# Nanobody design against the molybdate transport system regulatory protein of Bullifex porci

Target sequence: MRLSVKLTIENEKAFFGPGTYTLLKYVEEKGSLLTAAESMGLSYSKARKMIKNYKEQTGHDAIISQAGGIGGGSARITEHAKIFMNKYDILLDRTQELIQKNFKELYEEV

Starting nanobody, numbered sequentially along the chain: EVQLVESGGGVVQPGGSLRLSCVASRIGFLLLYMAWYRQTPGNQRDWLATIRDNGYTNYADSVKGRFTVSRDNAKNTVYLQMNSLRPEDTALYYCRDVLFDYWGQGTLVTVSS

Structure prediction before any mutation:
């Protein structure tokens, strides 16, 4: 027996969860939206939709892009996205601690 | 499809040490938020340790001070160093990608005299 949990943040619809968080981490690491998408096994079209959805739901850009060739140019995450990701980090840590403790107490009590 | 692969399990005497490894099957897949679990027959999987991409770690009280989780970003590998092993540490050990809920097949650790 194991517990599986995913955390997704919604406004009118879901816009920030493991997928978007990971995509932005890859953009931060790789400097390119296309390369980030490829690292995750996502199409570039899907990655662009995720970034667009972030803006639609928050009113702020997730990335700053510079136009370019095949790789979609260069990309960096915005300060708004950095702050949002940092808060998501804290949310994940606190939730995992609470969930693991409660699951153990409720289902493995001797 | 991403698969996690644990390795480094085996048979060790009480008081001994082992180091487990976890890698992803996909090249370029980042191990951003990883955890180690273990399972004995008839029981649930117990959380042991968590490690983040920035190196931040957290441990279950049962293994704190004996187990150390670490990462090598150049090899894109997460490790579990297990010291001062006891017979009750005998279990199947799993790594998990916490964000996507991917699990490995597990690696067996047996601690016996």
């Amino acid at each position: 027996m194991r517990l599986s949990v995913k955390l997704t943040i919604e406004n009118e619809k879901a816009f920030f969860g493991p997928g978007t968080y990971t995509l932005l981490k890859y953009v931060e690491e790789k400097g390119s939206l296309l390369t980030a998408a490829e690292s995750m096994g996502l199409s570039y079209s899907k990655a662009r939709k995720m970034i667009k959805n972030y803006k639609e739901q928050t009113g702020h850009d997730a990335i700053i892009s510079q136009a370019g060739g095949i790789g979609g140019g260069s990309a960096r995450i915005t300060e708004h996205a950095k702050i949002f990701m940092n808060k998501y980090d804290i949310l994940l840590d606190r939730t995992q601690e609470l969930i693991q403790k409660n699951f153990k107490e409720l289902y493995e009590e001797v | 499809e991403v698969q996690l692969v644990e390795s480094g399990g085996g048979v060790v005497q009480p008081g001994g040490s082992l180091r487990l490894s976890c890698v992803a099957s996909r090249i370029g897949f980042l191990l951003l938020y990883m955890a180690w679990y273990r399972q004995t027959p008839g029981n649930q999987r117990d959380w042991l340790a968590t490690i983040r991409d920035n190196g931040y770690t957290n441990y279950a009280d049962s293994v704190k001070g004996r187990f150390t989780v670490s990462r090598d970003n150049a090899k894109n590998t997460v490790y579990l160093q297990m010291n001062s092993l006891r017979p009750e540490d005998t279990a199947l050990y799993y790594c998990r990608d916490v964000l996507f809920d991917y699990w490995g097949q597990g690696t067996l650790v047996t601690v016996s005299s």

All structures and binding outcomes described here are computational predictions, not measurements.

## Trial 1: F29Y and Y56R

With F29Y in CDR1 and Y56R in CDR2, the binder outperforms the starting design in silico, and both mutations are kept. Y56 only grazes the target's D93, whereas the positively charged R56 forms a salt bridge with it. Position 29 stays peripheral, and the binder's G28 loses a backbone hydrogen bond to target Y26. The new charge pair is the likelier source of the gain, although neither mutation is tested alone.

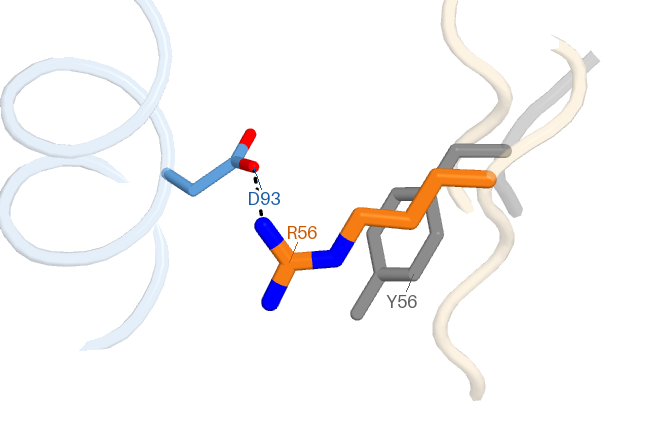
Y56R beside target D93, with the old side chain gray, the new one orange and the target blue. Dashes in these pictures mark polar contacts in a single prediction; the text goes by what most predictions agree on, which may be fewer bonds.

## Trial 2: L30G and L32V

The CDR1 mutations L30G and L32V underperform the best design so far by a wide margin in silico. The two leucines pack along a target helix, L30 against Y26 and E29, and L32 against T22 and K25. The variant cannot be placed reliably on the target, plausibly because the smaller residues remove too much nonpolar surface.

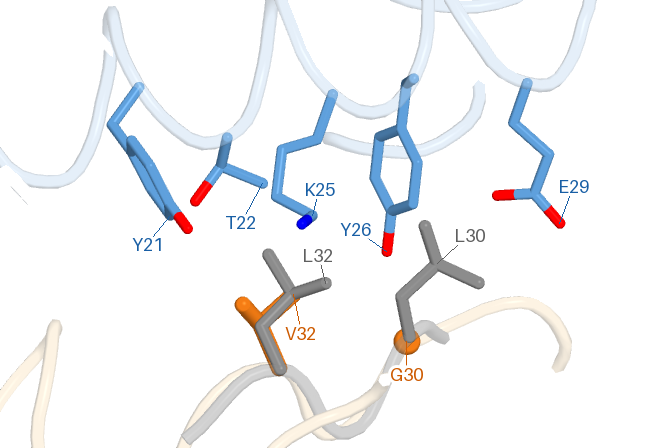
L30G and L32V with target Y21, T22, K25, Y26 and E29.

## Trial 3: R26I and R56L

Combining R26I in CDR1 with R56L underperforms in silico. Either residue at binder position 26 merely brushes the target around S39 and G41. L56 loses the salt bridge to target D93 and finds no lasting replacement, which may explain the decline. The binder's framework Y37 also loses its hydrogen bond to target Q100.

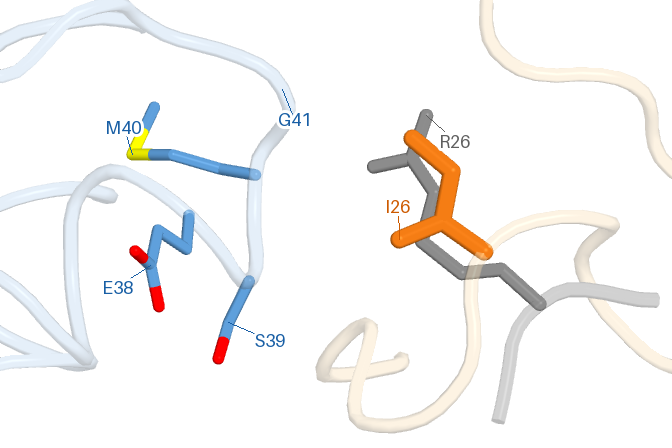
R26I with target E38, S39, M40 and G41.

## Trial 4: L30I and Y33I

In silico, the CDR1 pair L30I and Y33I underperforms the best design so far. I30 holds target Y26 but no longer packs against E29. Y33 lies against target L92 and Q96 and hydrogen-bonds to D93, while I33, shorter and without a hydroxyl, touches Y21 instead. The binder's R56 also loses its salt bridge, and new D93 contacts from R52 and N58 apparently do not compensate.

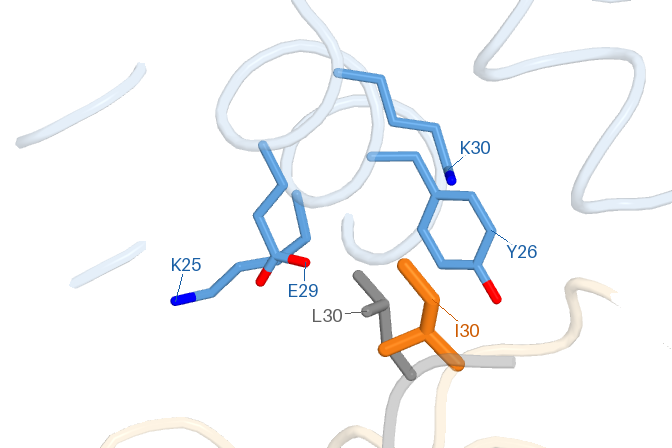
L30I with target K25, Y26, E29 and K30.

## Trial 5: L30I and L32F

Paired with L32F, L30I again underperforms in silico. As before, I30 gives up target E29. F32 keeps T22 and K25 and adds Y26, and the binder's D46 gains a salt bridge to target K104. Isoleucine branches close to the backbone and may fit position 30 less well, but its effect is not isolated.

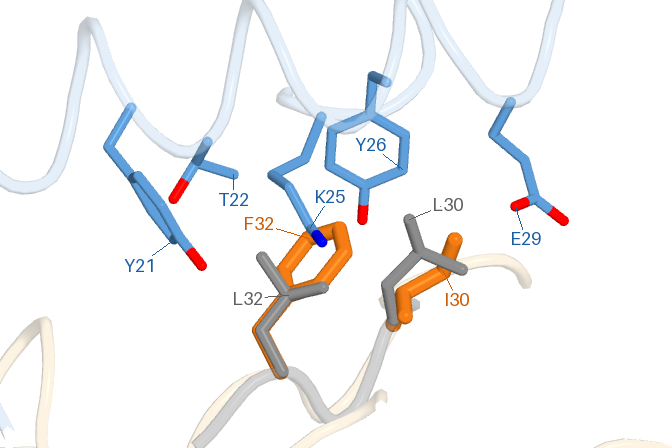
L30I and L32F with target Y21, T22, K25, Y26 and E29.

## Trial 6: L30F and R56V

The variant carrying L30F and R56V underperforms in silico. F30 keeps the backbone hydrogen bond and packing with target Y26 but loses E29. The short, uncharged V56 cannot replace the salt bridge to target D93. Either loss could account for the result.

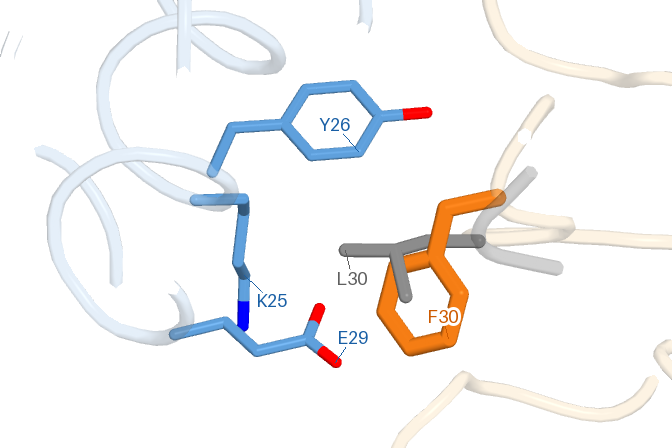
L30F with target K25, Y26 and E29.

## Trial 7: L32Y and D53L

L32Y with the CDR2 mutation D53L underperforms severely in silico. Both original residues engage target K25, L32 by packing and D53 through a salt bridge. The variant has no dependable modelled position, so its contacts are unknown. Removing the acid while enlarging residue 32 may disrupt this shared site.

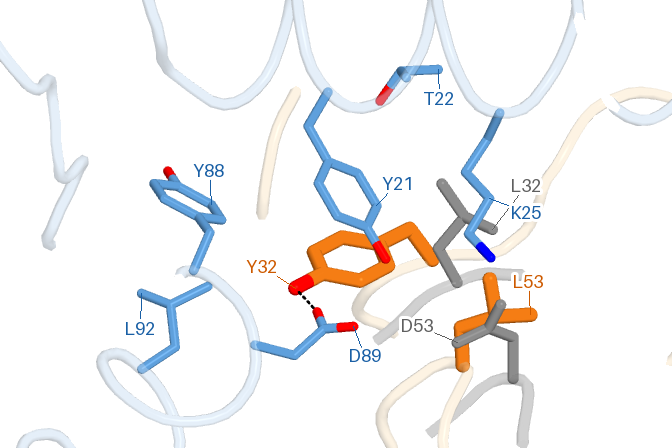
L32Y and D53L with target Y21, T22, K25, Y88, D89 and L92.

## Trial 8: L30M, R52H and Y59L

Together, L30M and the CDR2 mutations R52H and Y59L outperform the best design so far in silico, and all three are carried forward. The flexible M30 preserves leucine's contacts, and position 59 has no stable target contact before or after. R52 forms salt bridges with target D89 and D93 and a hydrogen bond with Y21. H52 instead packs against both aspartates and hydrogen-bonds to D93.

The binder's Y33 gains a hydrogen bond to the backbone of target L92, and binder L99 adds packing against target P18. The compact histidine may let its neighbors settle closer, though credit cannot be assigned to one mutation.

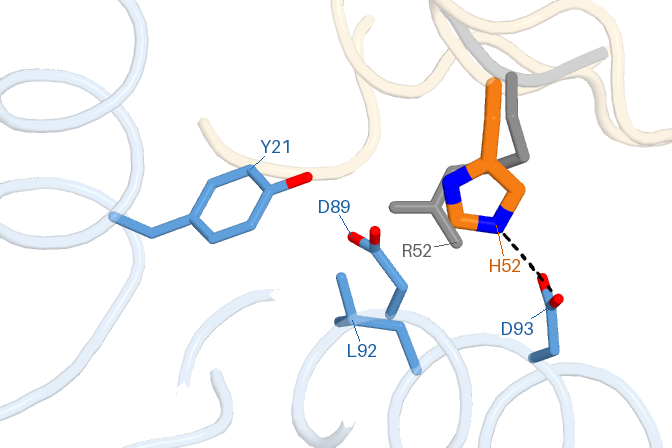
R52H with target Y21, D89, L92 and D93.

## Trial 9: M30Y and D101Q

M30Y and the CDR3 mutation D101Q strongly underperform the new best design in silico. Y30 retains methionine's contacts. Q101 keeps the hydrogen bond to target S4 and extends along V5 and K6. However, the binder's R45 loses its backbone pairing with target M1, Y33 its bond to target L92, and W47 its packing against target Q100. The interface may have shifted, but the contacts do not clearly explain so large a drop.

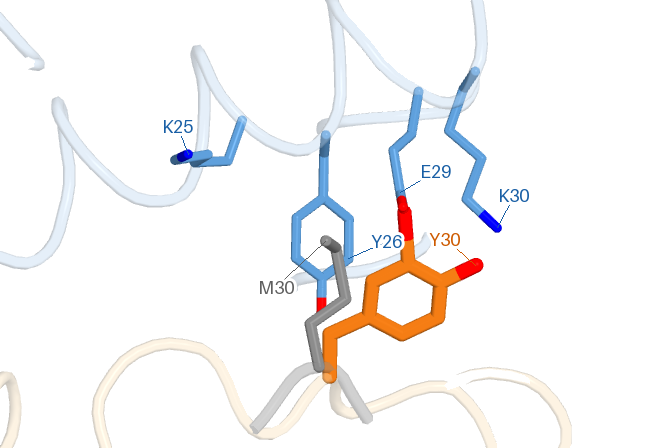
M30Y with target K25, Y26, E29 and K30.

## Trial 10: R56W and F100Y

Introducing R56W and, in CDR3, F100Y gives a binder that underperforms in silico. W56 trades the salt bridge for packing against target D89, I90 and D93. Y100 hydrogen-bonds to target T22 and the P18 backbone but loses phenylalanine's contact with G19. The binder's Y33 also loses its hydrogen bond to target D93, suggesting that ring packing is a poor substitute for polar partners at this aspartate.

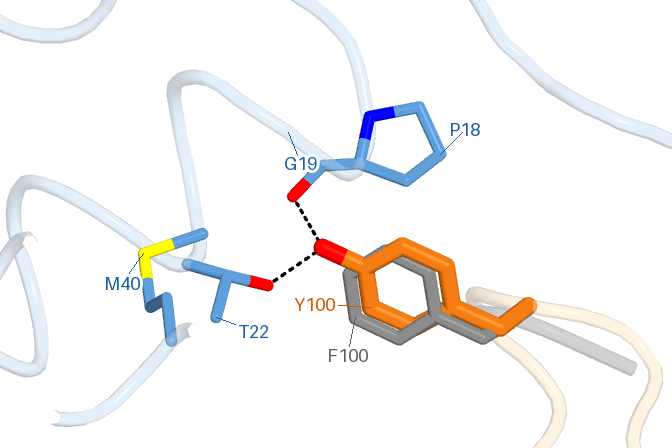
F100Y with target P18, G19, T22 and M40.

## Trial 11: M30Y and F100S

In silico, M30Y with F100S underperforms by a large margin. Y30 stays on target Y26 but loses E29. The F100 ring covers target P18, G19 and T22, whereas the small, polar S100 makes no sustained contact. Uncovering this patch is probably costly, although Y30 may contribute too.

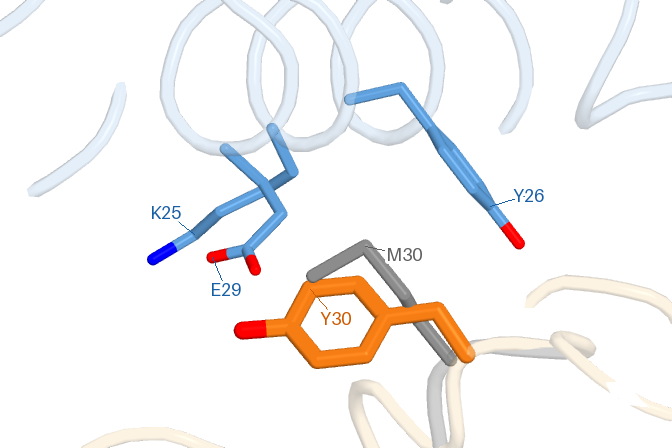
M30Y with target K25, Y26 and E29.

## Trial 12: G28P, Y33D and R56F

The triple mutant G28P, Y33D and R56F greatly underperforms in silico, and its placement is uncertain. D33 removes the ring that packs against target L92 and probably brings a negative charge near target D93, while F56 removes that aspartate's positive partner. Proline may also constrain CDR1 at G28, which only skims target Y26.

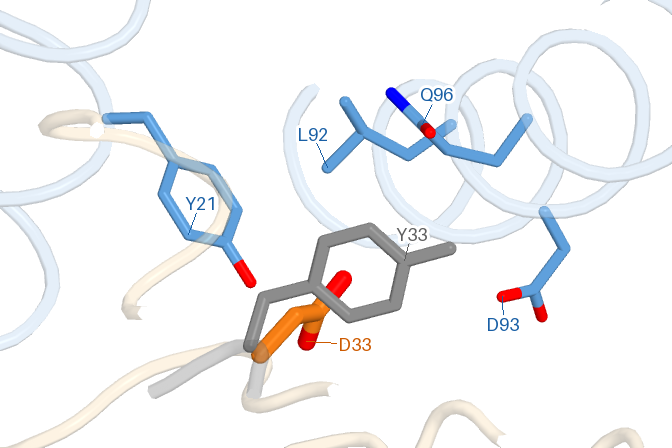
Y33D, with the variant laid onto the earlier design's pose, beside target Y21, L92, D93 and Q96.

## Trial 13: D53N and D101Q

D53N combined with D101Q underperforms in silico. Asparagine resembles aspartate in size but lacks its charge, and N53 loses the salt bridge to target K25. Q101 again spreads over target S4, V5 and K6, and the binder's R45 again loses its backbone pairing with target M1. Either loss may outweigh the added contacts.

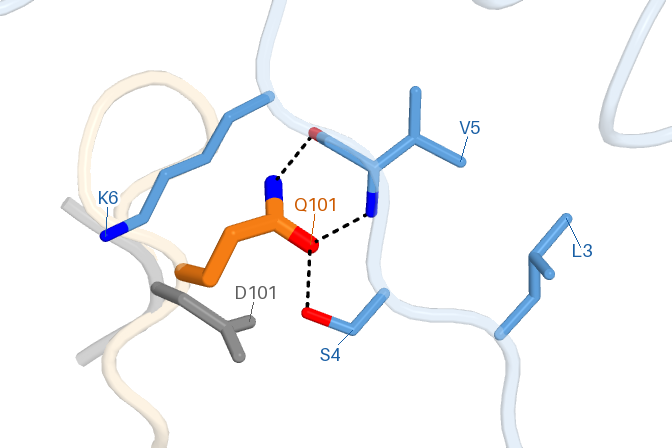
D101Q with target L3, S4, V5 and K6.

## Trial 14: G28F and Y29T

The adjacent mutations G28F and Y29T underperform heavily in silico. F28 reaches target M40 and G41, while position 29 remains marginal. The binder's M30 loses target E29, and Y33 loses its bond to the target L92 backbone. These changes seem modest for the outcome, and replacing the flexible glycine or its aromatic neighbor may disturb the shape of CDR1.

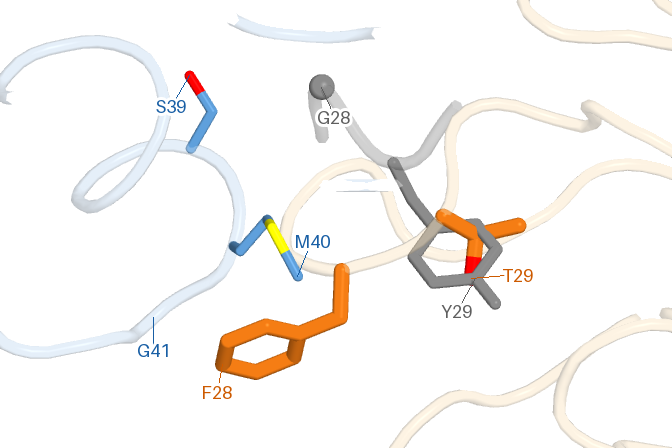
G28F and Y29T, with the old binder laid onto the new pose, beside target S39, M40 and G41.

## Trial 15: M30L and F100W

M30L and F100W outperform the best design so far in silico, and both are retained. The restored L30 makes the same contacts as methionine. W100 keeps target P18, G19 and T22, extends its larger ring to M40 and hydrogen-bonds to T22. The binder's N58 also gains a hydrogen bond to target D93. Fuller coverage by tryptophan is the most plausible explanation, though it is not tested alone.

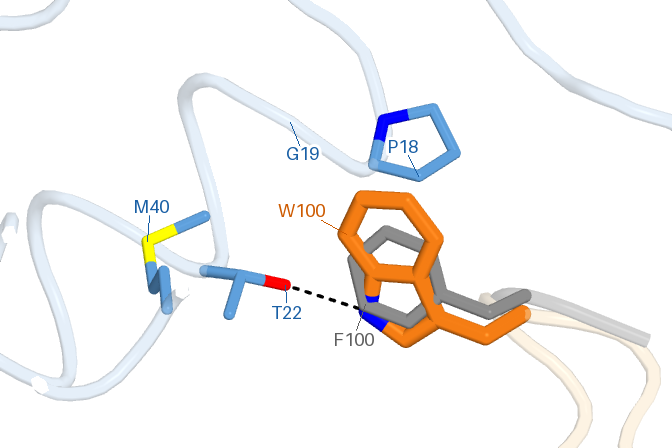
F100W with target P18, G19, T22 and M40.

## Trial 16: D53W and W100V

Against the updated best design, D53W with W100V underperforms sharply in silico. W53 exchanges the salt bridge with target K25 for packing and a hydrogen bond with E29. V100 keeps none of tryptophan's contacts. As with serine, a small side chain appears unable to reach the patch around target P18.

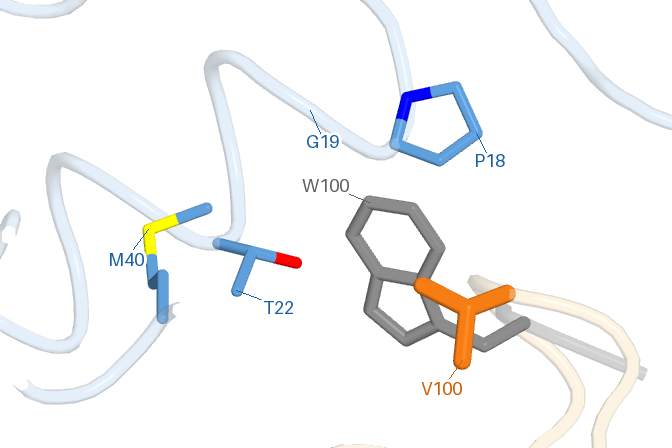
W100V with target P18, G19, T22 and M40.

## Trial 17: L30Y and Y33R

A binder with L30Y and Y33R underperforms substantially in silico. Y30 hydrogen-bonds to target E29 and K30 but loses the backbone bond to Y26. R33 forms salt bridges with target D89 and D93, while the binder's Y37 loses its hold on target Q96 and Q100. The added charge pairs apparently do not offset these losses.

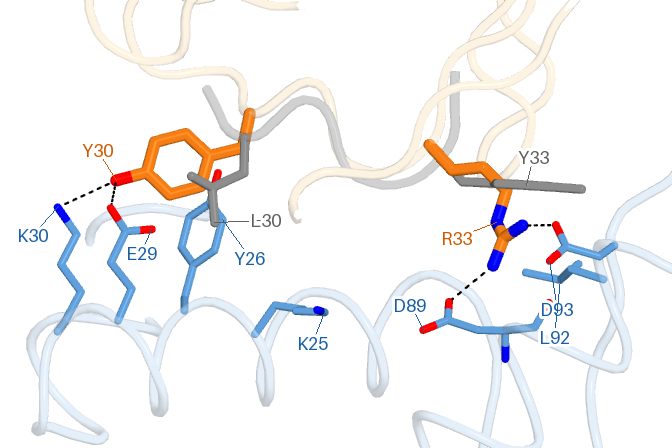
L30Y and Y33R with target K25, Y26, E29, K30, D89, L92 and D93.

## Trial 18: L30Y, R56L and N58S

L30Y with the CDR2 mutations R56L and N58S underperforms by a wide margin in silico. Y30 keeps leucine's contacts, and S58 still hydrogen-bonds to target D93. L56 loses the salt bridge, however, and the binder's Y33 and H52 also lose their bonds to D93. Stripping this polar network likely contributes to the decline.

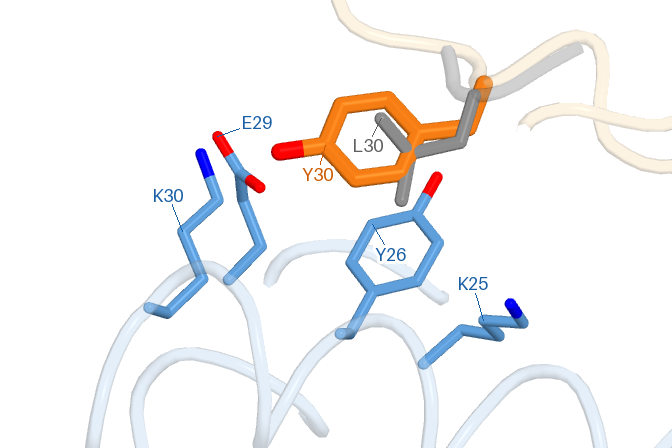
L30Y with target K25, Y26, E29 and K30.

## Final design and target preferences

The best design overall comes from trial 15 and carries F29Y, R52H, Y56R, Y59L and F100W. It far outperforms the starting nanobody in silico, with a confidently predicted interface.

Final sequence: EVQLVESGGGVVQPGGSLRLSCVASRIGYLLLYMAWYRQTPGNQRDWLATIHDNGRTNLADSVKGRFTVSRDNAKNTVYLQMNSLRPEDTALYYCRDVLWDYWGQGTLVTVSS

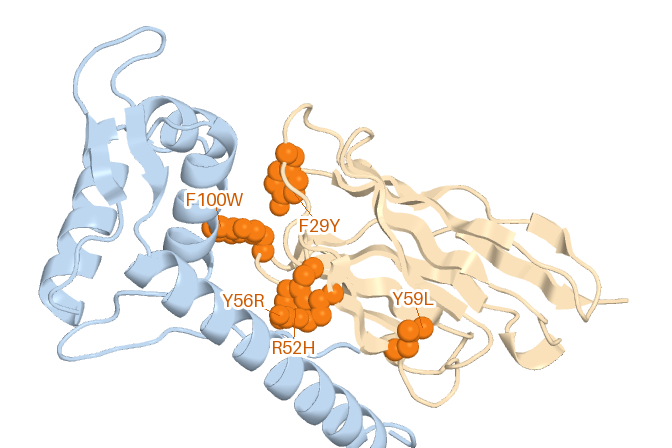
The final complex, with the target pale blue, the binder pale orange and side chains that differ from the start as orange spheres.

Because mutations always come in groups, preferences at single positions are inferences. The predictions favor surrounding target D93 with the binder's R56, Y33, H52 and N58, and pairing target K25 with an acid at binder position 53. They favor tryptophan at binder position 100 to cover target P18, G19, T22 and M40, with L99 alongside. Along the target helix from Y21 to E29, they favor leucine or methionine at binder position 30 and leucine at 32. The binder's framework also contributes, with Y37 and W47 at target Q100 and D46 at target K104.

In the binder, the predictions argue against small residues at 100, uncharged residues at 53 or 56, and replacing G28 or Y33. Glycine, isoleucine and aromatic rings at 30, like glutamine at 101, appear only in variants that underperform. Added contacts generally do not help when established ones are lost.